# Mutating a minibinder against a Kribbella RimI-like enzyme

The target is the ribosomal protein S18 acetylase RimI-like enzyme from Kribbella.

Target sequence: MQDLEGFSRARTSIFRLVADDWQTLKDLRLQALTESSESFLGDLLAEQDYDEKHWRQELSRNVWLMATFDTRKIGLAKLNHNVQPDDGMHLEALWVAPDNRRQKVGKLLVSALENIAAAMDAPQLKLWVFAENDLAREFYLQMGYMETLRKQPIKANGRIRLEEEYQKQL

Starting binder sequence: MAEFDDIGRLSDEDRQFVMIMLRVALKELESGNDPDLPDVKALEDGSIKVQFEEGATEEEREKYIELFRELLERLERPER

Predicted complex (target, then binder):
Amino acid sequence: MQDLEGFSRARTSIFRLVADDWQTLKDLRLQALTESSESFLGDLLAEQDYDEKHWRQELSRNVWLMATFDTRKIGLAKLNHNVQPDDGMHLEALWVAPDNRRQKVGKLLVSALENIAAAMDAPQLKLWVFAENDLAREFYLQMGYMETLRKQPIKANGRIRLEEEYQKQL
Amino acid sequence: MAEFDDIGRLSDEDRQFVMIMLRVALKELESGNDPDLPDVKALEDGSIKVQFEEGATEEEREKYIELFRELLERLERPER
């Protein structure tokens, strides 16, 4: 392996977070909400006050993946497999810090969660996109997701917004 | 390169996650132009990560596809 300083190959790593990573999850989730509040369902003010028990429960009940670029934490995504039986599993909380590898990192996180869902025998994976979020829509279309025509109003960012459901057969 | 000499010592949960990450790694190597070079590693604290180094060569791509398929087959076999 080449060890020349300043010329090593850049590395993206994907980790599954476990219960003892609760502080890492909290910090990264709050960063995501701070940097991309209009793109996510979430409430920074409420979530910053959640305690250790909350974040440990998130990790015990869901699959959370983190991405790093070298040592910098740059991505987060969640597989929620605890929804109502007729709603299936959902991909949630996908966030990647802005940089020139954002699309590649996002695809890696989504692909990893799709494989986890398939290993849990899910026939499909679903997600919600805000109706005005064209970038997220195009990203998921390129990943093979299709609109199901389900829509829901939801209170987010101090107003009522519309979410559109997408799904992919696994 | 990932080494899993102690495959039989993985917990069921860790074994499943390694298998999942090997499938993700294969998908990267088999997809489109300019794949990154994946590796699946166990860290000193026992956690598992998949790491992608930018810019896999064609030789690396071919070698790692073969290696990861073999590793996945070994992990999929029931212990006897």

All structures and binding effects described here are computed predictions, not experimental findings.

## E54R

The binder bearing E54R is predicted to hold the target less well than the starting design. Loop residue Glu54 forms a salt bridge with target Arg101. Arginine keeps the backbone hydrogen bond to target Ala10, but loses the one to Arg9 and sets a positive charge beside Arg101, probably turning attraction into repulsion. The starting binder remains the working design.

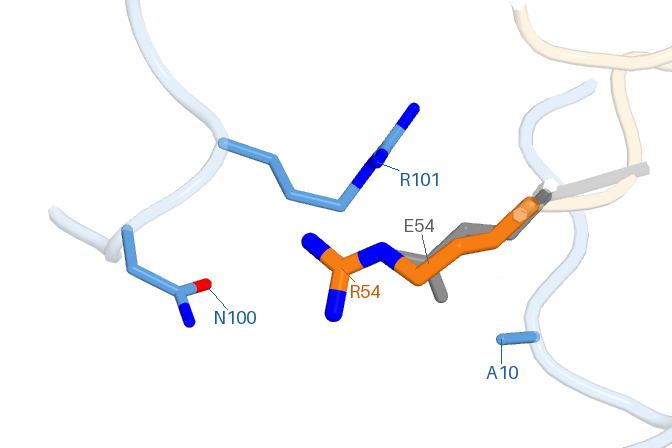
E54R with target Ala10, Asn100 and Arg101, showing the old side chain in gray, the new in orange and target residues in blue. Throughout, dashed lines are the polar contacts of just the one model drawn; the description keeps to bonds found in a majority of the models.

## V24N

The V24N design is computed to be a far worse binder than the working design. Val24, on helix 2, rests against target Ala112 and Asn115, whereas the mutant cannot be placed reliably on the target. A polar amide may be costly to bury between these helices.

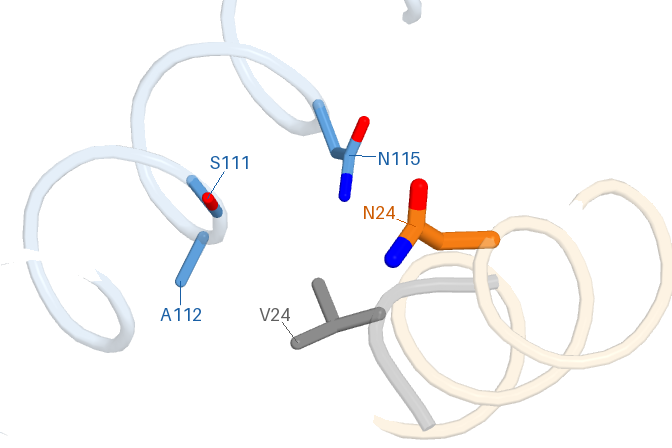
V24N with target Ser111, Ala112 and Asn115.

## K49R and E53L

Consider K49R with E53L, both on strand 2: predicted affinity rises. Arg49 lies against target Phe15, as lysine did. Leu53 gives up glutamate's salt bridges to target Arg9 and Arg11 but still touches both, plausibly along their hydrocarbon stems. Elsewhere, binder Phe17 gains contact with target Ile14, Phe15 and Leu65, while binder Val50 loses its backbone hydrogen bond to Ile14. Neither mutation can be credited alone, and both enter the working design.

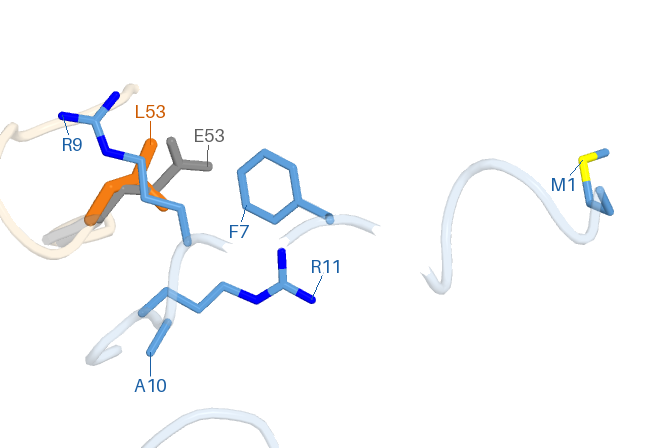
E53L with target Met1, Phe7, Arg9, Ala10 and Arg11.

## D12P

In this binder, D12P boosts predicted binding. Neither aspartate nor proline at this helix 2 position makes lasting contact with the target, so contacts do not explain the gain. Proline may favor a useful local backbone shape. The mutation is kept.

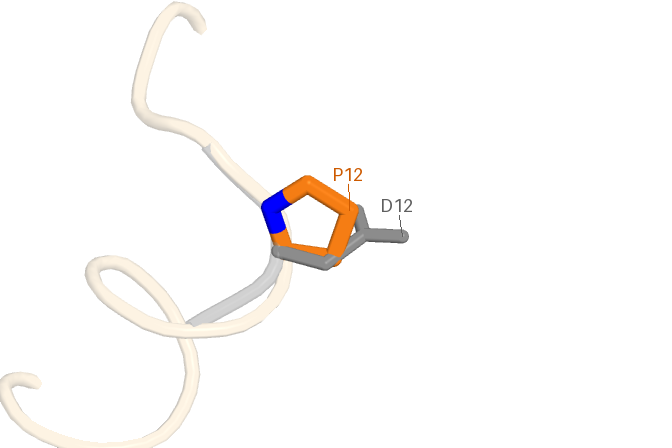
D12P, with no target residue near enough to draw.

## K27E and L37G

Modelled binding strength with K27E and L37G is far lower than for the working design. On helix 2, Lys27 sits near the like charge of target Lys168, while Glu27 only grazes target Asn115. On strand 1, glycine removes Leu37's light contact with target Arg9. Binder Asp34 also loses a backbone hydrogen bond to target Lys104, and binder Asp36 its salt bridge to target Arg101. Glycine may loosen that adjoining loop, but the mutations are not tested separately. Both are dropped.

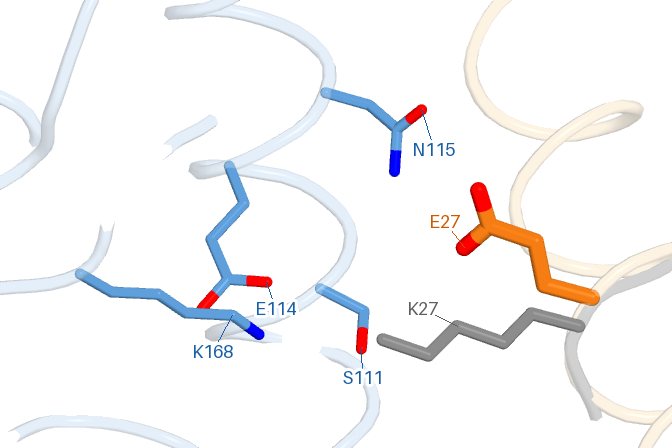
K27E with target Ser111, Glu114, Asn115 and Lys168.

## E13L and L43F

Together, E13L and L43F make a far poorer predicted binder. Beforehand, Glu13 on helix 2 just brushes target Arg16, and Leu43 on strand 1 has no persistent target partner. The mutant complex is too uncertain to interpret, and the pair is set aside.

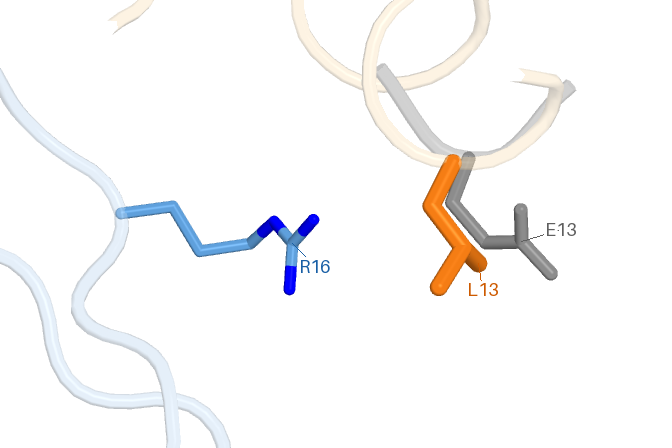
E13L with target Arg16.

## L43F

The binder bearing L43F alone is expected to stick to the target better than the working design. Neither side chain engages the target consistently, so the benefit may come from packing within the binder. The preceding loss therefore points to E13L, alone or in combination. L43F joins the working design.

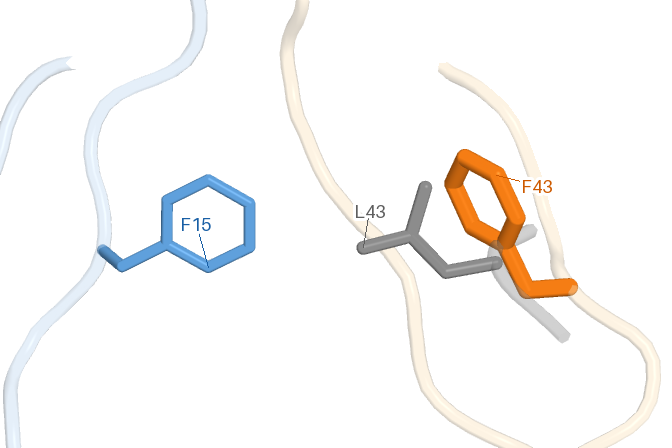
L43F with target Phe15.

## I20V

The I20V design is predicted to be a much worse binder. Valine touches target Asn115 and Ile116 from helix 2, just as isoleucine does, and its helix neighbors gain contacts, although binder Asp34 loses its backbone hydrogen bond to target Lys104. The smaller side chain may fill the space less snugly, but the contacts do not establish this. Ile20 stays.

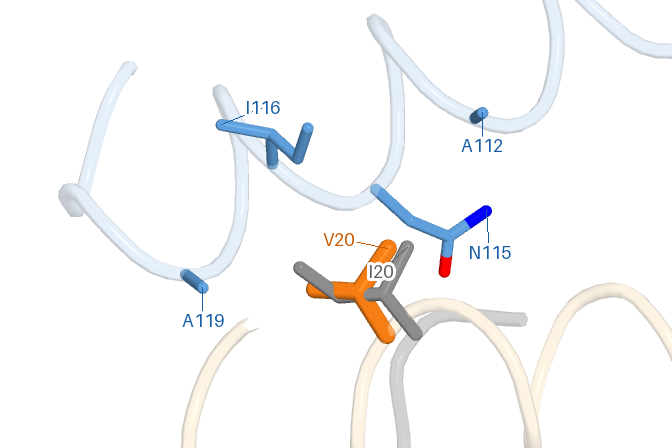
I20V with target Ala112, Asn115, Ile116 and Ala119.

## Q51E

Consider Q51E: computed affinity falls sharply. Gln51, on strand 2, lies against target Arg11 and hydrogen-bonds to target Ser13. Glutamate gains a salt bridge to Arg11 but loses the Ser13 bond, and binder Met21 and Val24 lose contact with target Ile14 and Ser111, respectively. The neutral amide, which can donate as well as accept hydrogen bonds, apparently suits this strand better and is retained.

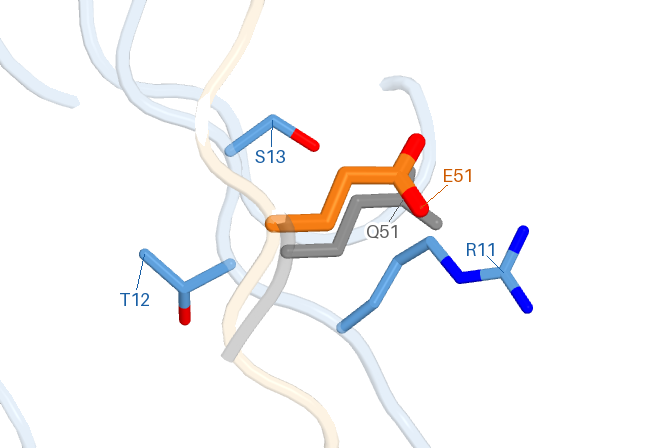
Q51E with target Arg11, Thr12 and Ser13.

## P35R and D45N

In this binder, P35R with D45N greatly reduces predicted binding. Neither loop position holds onto the target before or after. Among the changes elsewhere, binder Val24 parts from target Ala112, and binder Asp34 loses its backbone hydrogen bond to target Lys104. The effect seems indirect, and the pair is discarded.

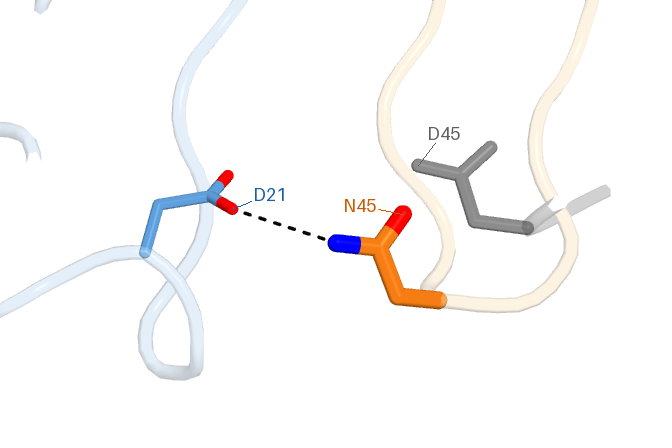
D45N with target Asp21, the old binder laid onto the new pose.

## D45N

Predicted binding strength with D45N alone is far below that of the working design. Position 45 still has no regular target partner, yet hydrogen bonds from binder Asp34 to target Lys104 and from binder Gln51 to target Ser13 disappear. The contacts do not reveal why removing this charge matters. Asp45 stays.

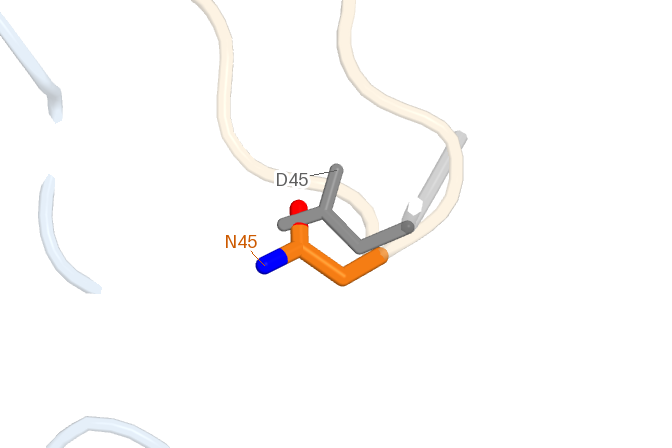
D45N, with the old binder laid onto the new pose and no target residue near enough to draw.

## P35R

By itself, P35R makes the design a far poorer binder in the prediction. Neither proline nor arginine settles against the target, but neighboring Asp34 loses both its salt bridge and its backbone hydrogen bond to target Lys104. Proline, which is retained, may hold this acidic loop in shape, and an added positive charge may also weaken the loop's pull on a basic surface.

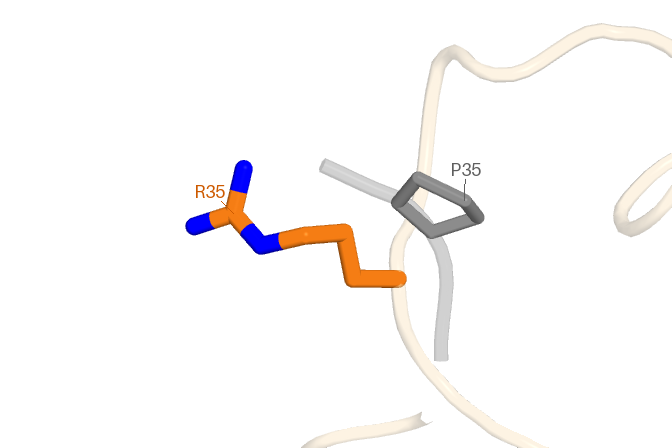
P35R, with no target residue within drawing range.

## P38V

The binder bearing P38V is predicted to grip the target far less well. This strand 1 position lacks a stable target contact with either residue, although binder Glu54 loses its salt bridge to target Arg101. Altered backbone shape is one possible cause. The working design is unchanged.

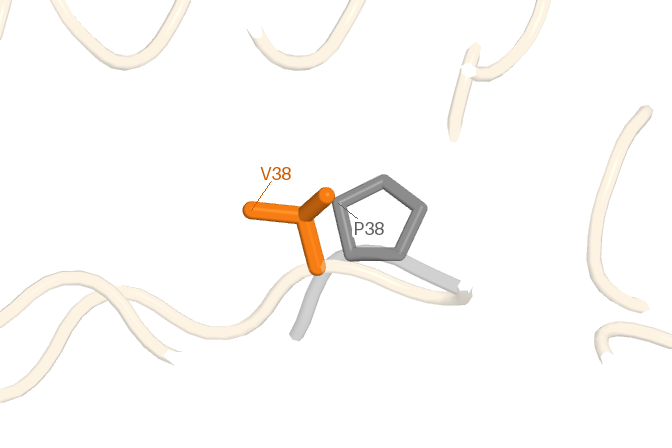
P38V, with no target residue close enough to show.

## Y64K

The Y64K design is a worse binder by computation. Neither residue at this helix 3 position makes sustained contact with the target, and the mixed gains and losses elsewhere offer no clear explanation. The aromatic ring may support the binder's own fold, and Tyr64 stays.

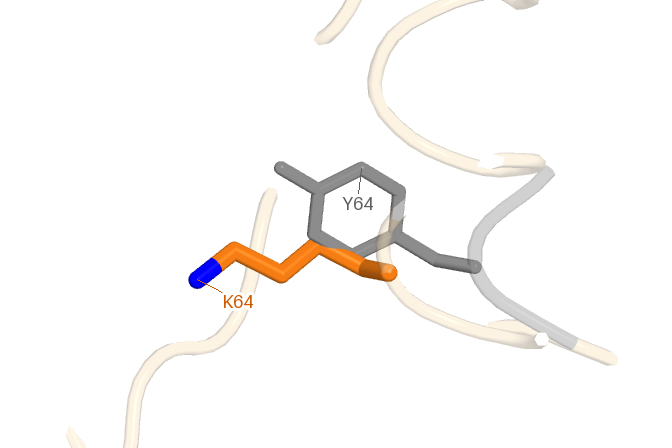
Y64K, with no target residue near enough to draw.

## D36A

Consider D36A: expected affinity drops steeply. Loop residue Asp36 forms salt bridges with target Arg101 and Lys104. Alanine can make neither, and binder Asp34 also loses its backbone hydrogen bond to Lys104. Lost charge pairing with this basic patch is the likely cause, and the aspartate is kept.

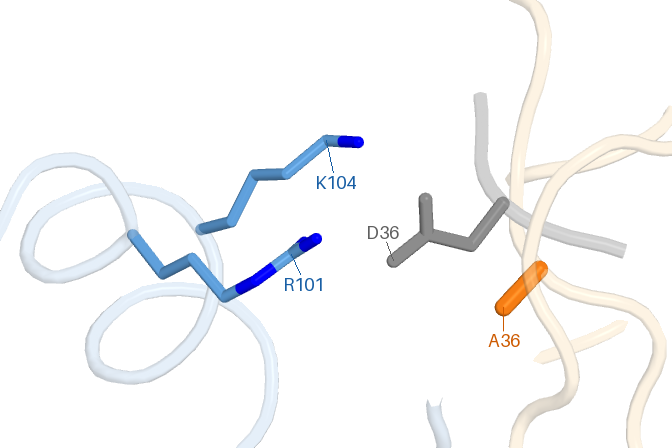
D36A with target Arg101 and Lys104.

## K63A

In this binder, K63A strongly reduces modelled binding. Position 63, on helix 3, has no lasting target contact in either form. Helix 2 gains some contacts, but its Phe17 parts from target Ile116 and its Met21 from target Ile14. How the mutation produces so large a loss is unclear. Lys63 stays.

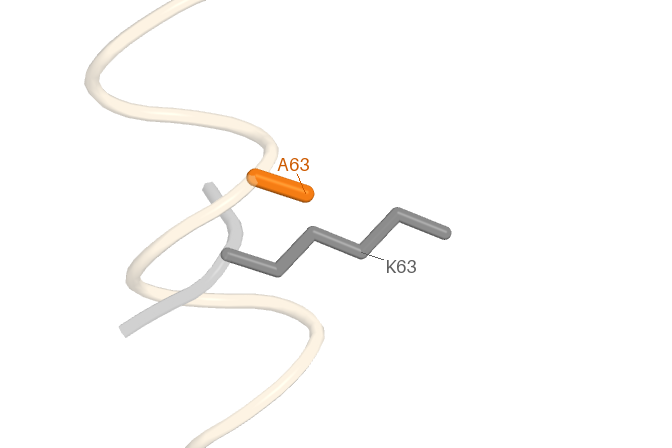
K63A, with no target residue within drawing range.

## F17K

Relative to the working design, F17K makes a far poorer predicted binder. Phe17, on helix 2, nestles among target Ile14, Phe15, Arg16, Leu65 and Ile116. Lysine keeps none of these contacts, and the binder shifts on the target. A flexible, charged chain is probably a poor substitute for an aromatic ring in this largely nonpolar site. The mutation is dropped.

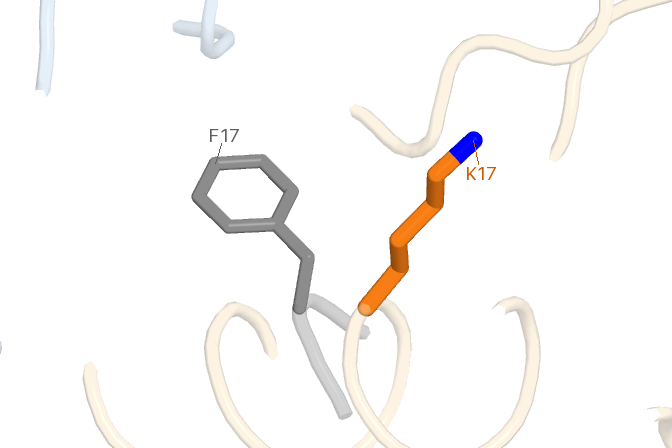
F17K, with the old binder laid onto the new pose and no target residue close enough to show.

## The design with D12P, L43F, K49R and E53L

The best design overall carries D12P, L43F, K49R and E53L. It is predicted to bind far better than the starting design, and its interface is modelled with confidence.

Final binder sequence: MAEFDDIGRLSPEDRQFVMIMLRVALKELESGNDPDLPDVKAFEDGSIRVQFLEGATEEEREKYIELFRELLERLERPER

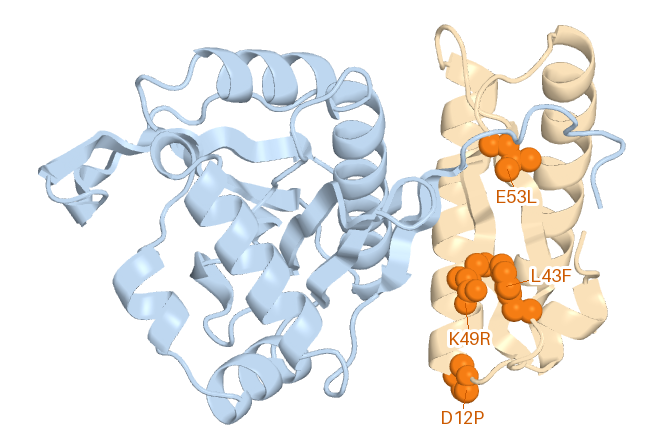
The whole final complex, with the target pale blue, the binder pale orange and side chains that differ from the start as orange spheres.

The predictions favor a nonpolar face on binder helix 2: an aromatic ring at position 17, where the target's strands meet its helix, isoleucine rather than valine at 20, and valine rather than asparagine at 24. Alongside it, binder Phe52 and Glu54 pair through their backbones with target Thr12 and Ala10. This stretch does best with a neutral amide at 51, and with Arg49 and Leu53 taken together.

Acidic side chains are favored at binder positions 36 and 54, facing the target's Arg101 and Lys104 patch, which binder Asp34 also engages. Salt bridges to target Arg11, however, do not guarantee better predicted binding. The changes to avoid are polar or smaller residues on the helix face, positive charge beside target Arg101, and loss of the acid at 36. The predictions also favor keeping binder Pro12, Pro35, Pro38, Phe43, Asp45, Lys63 and Tyr64, which appear to support the interface indirectly.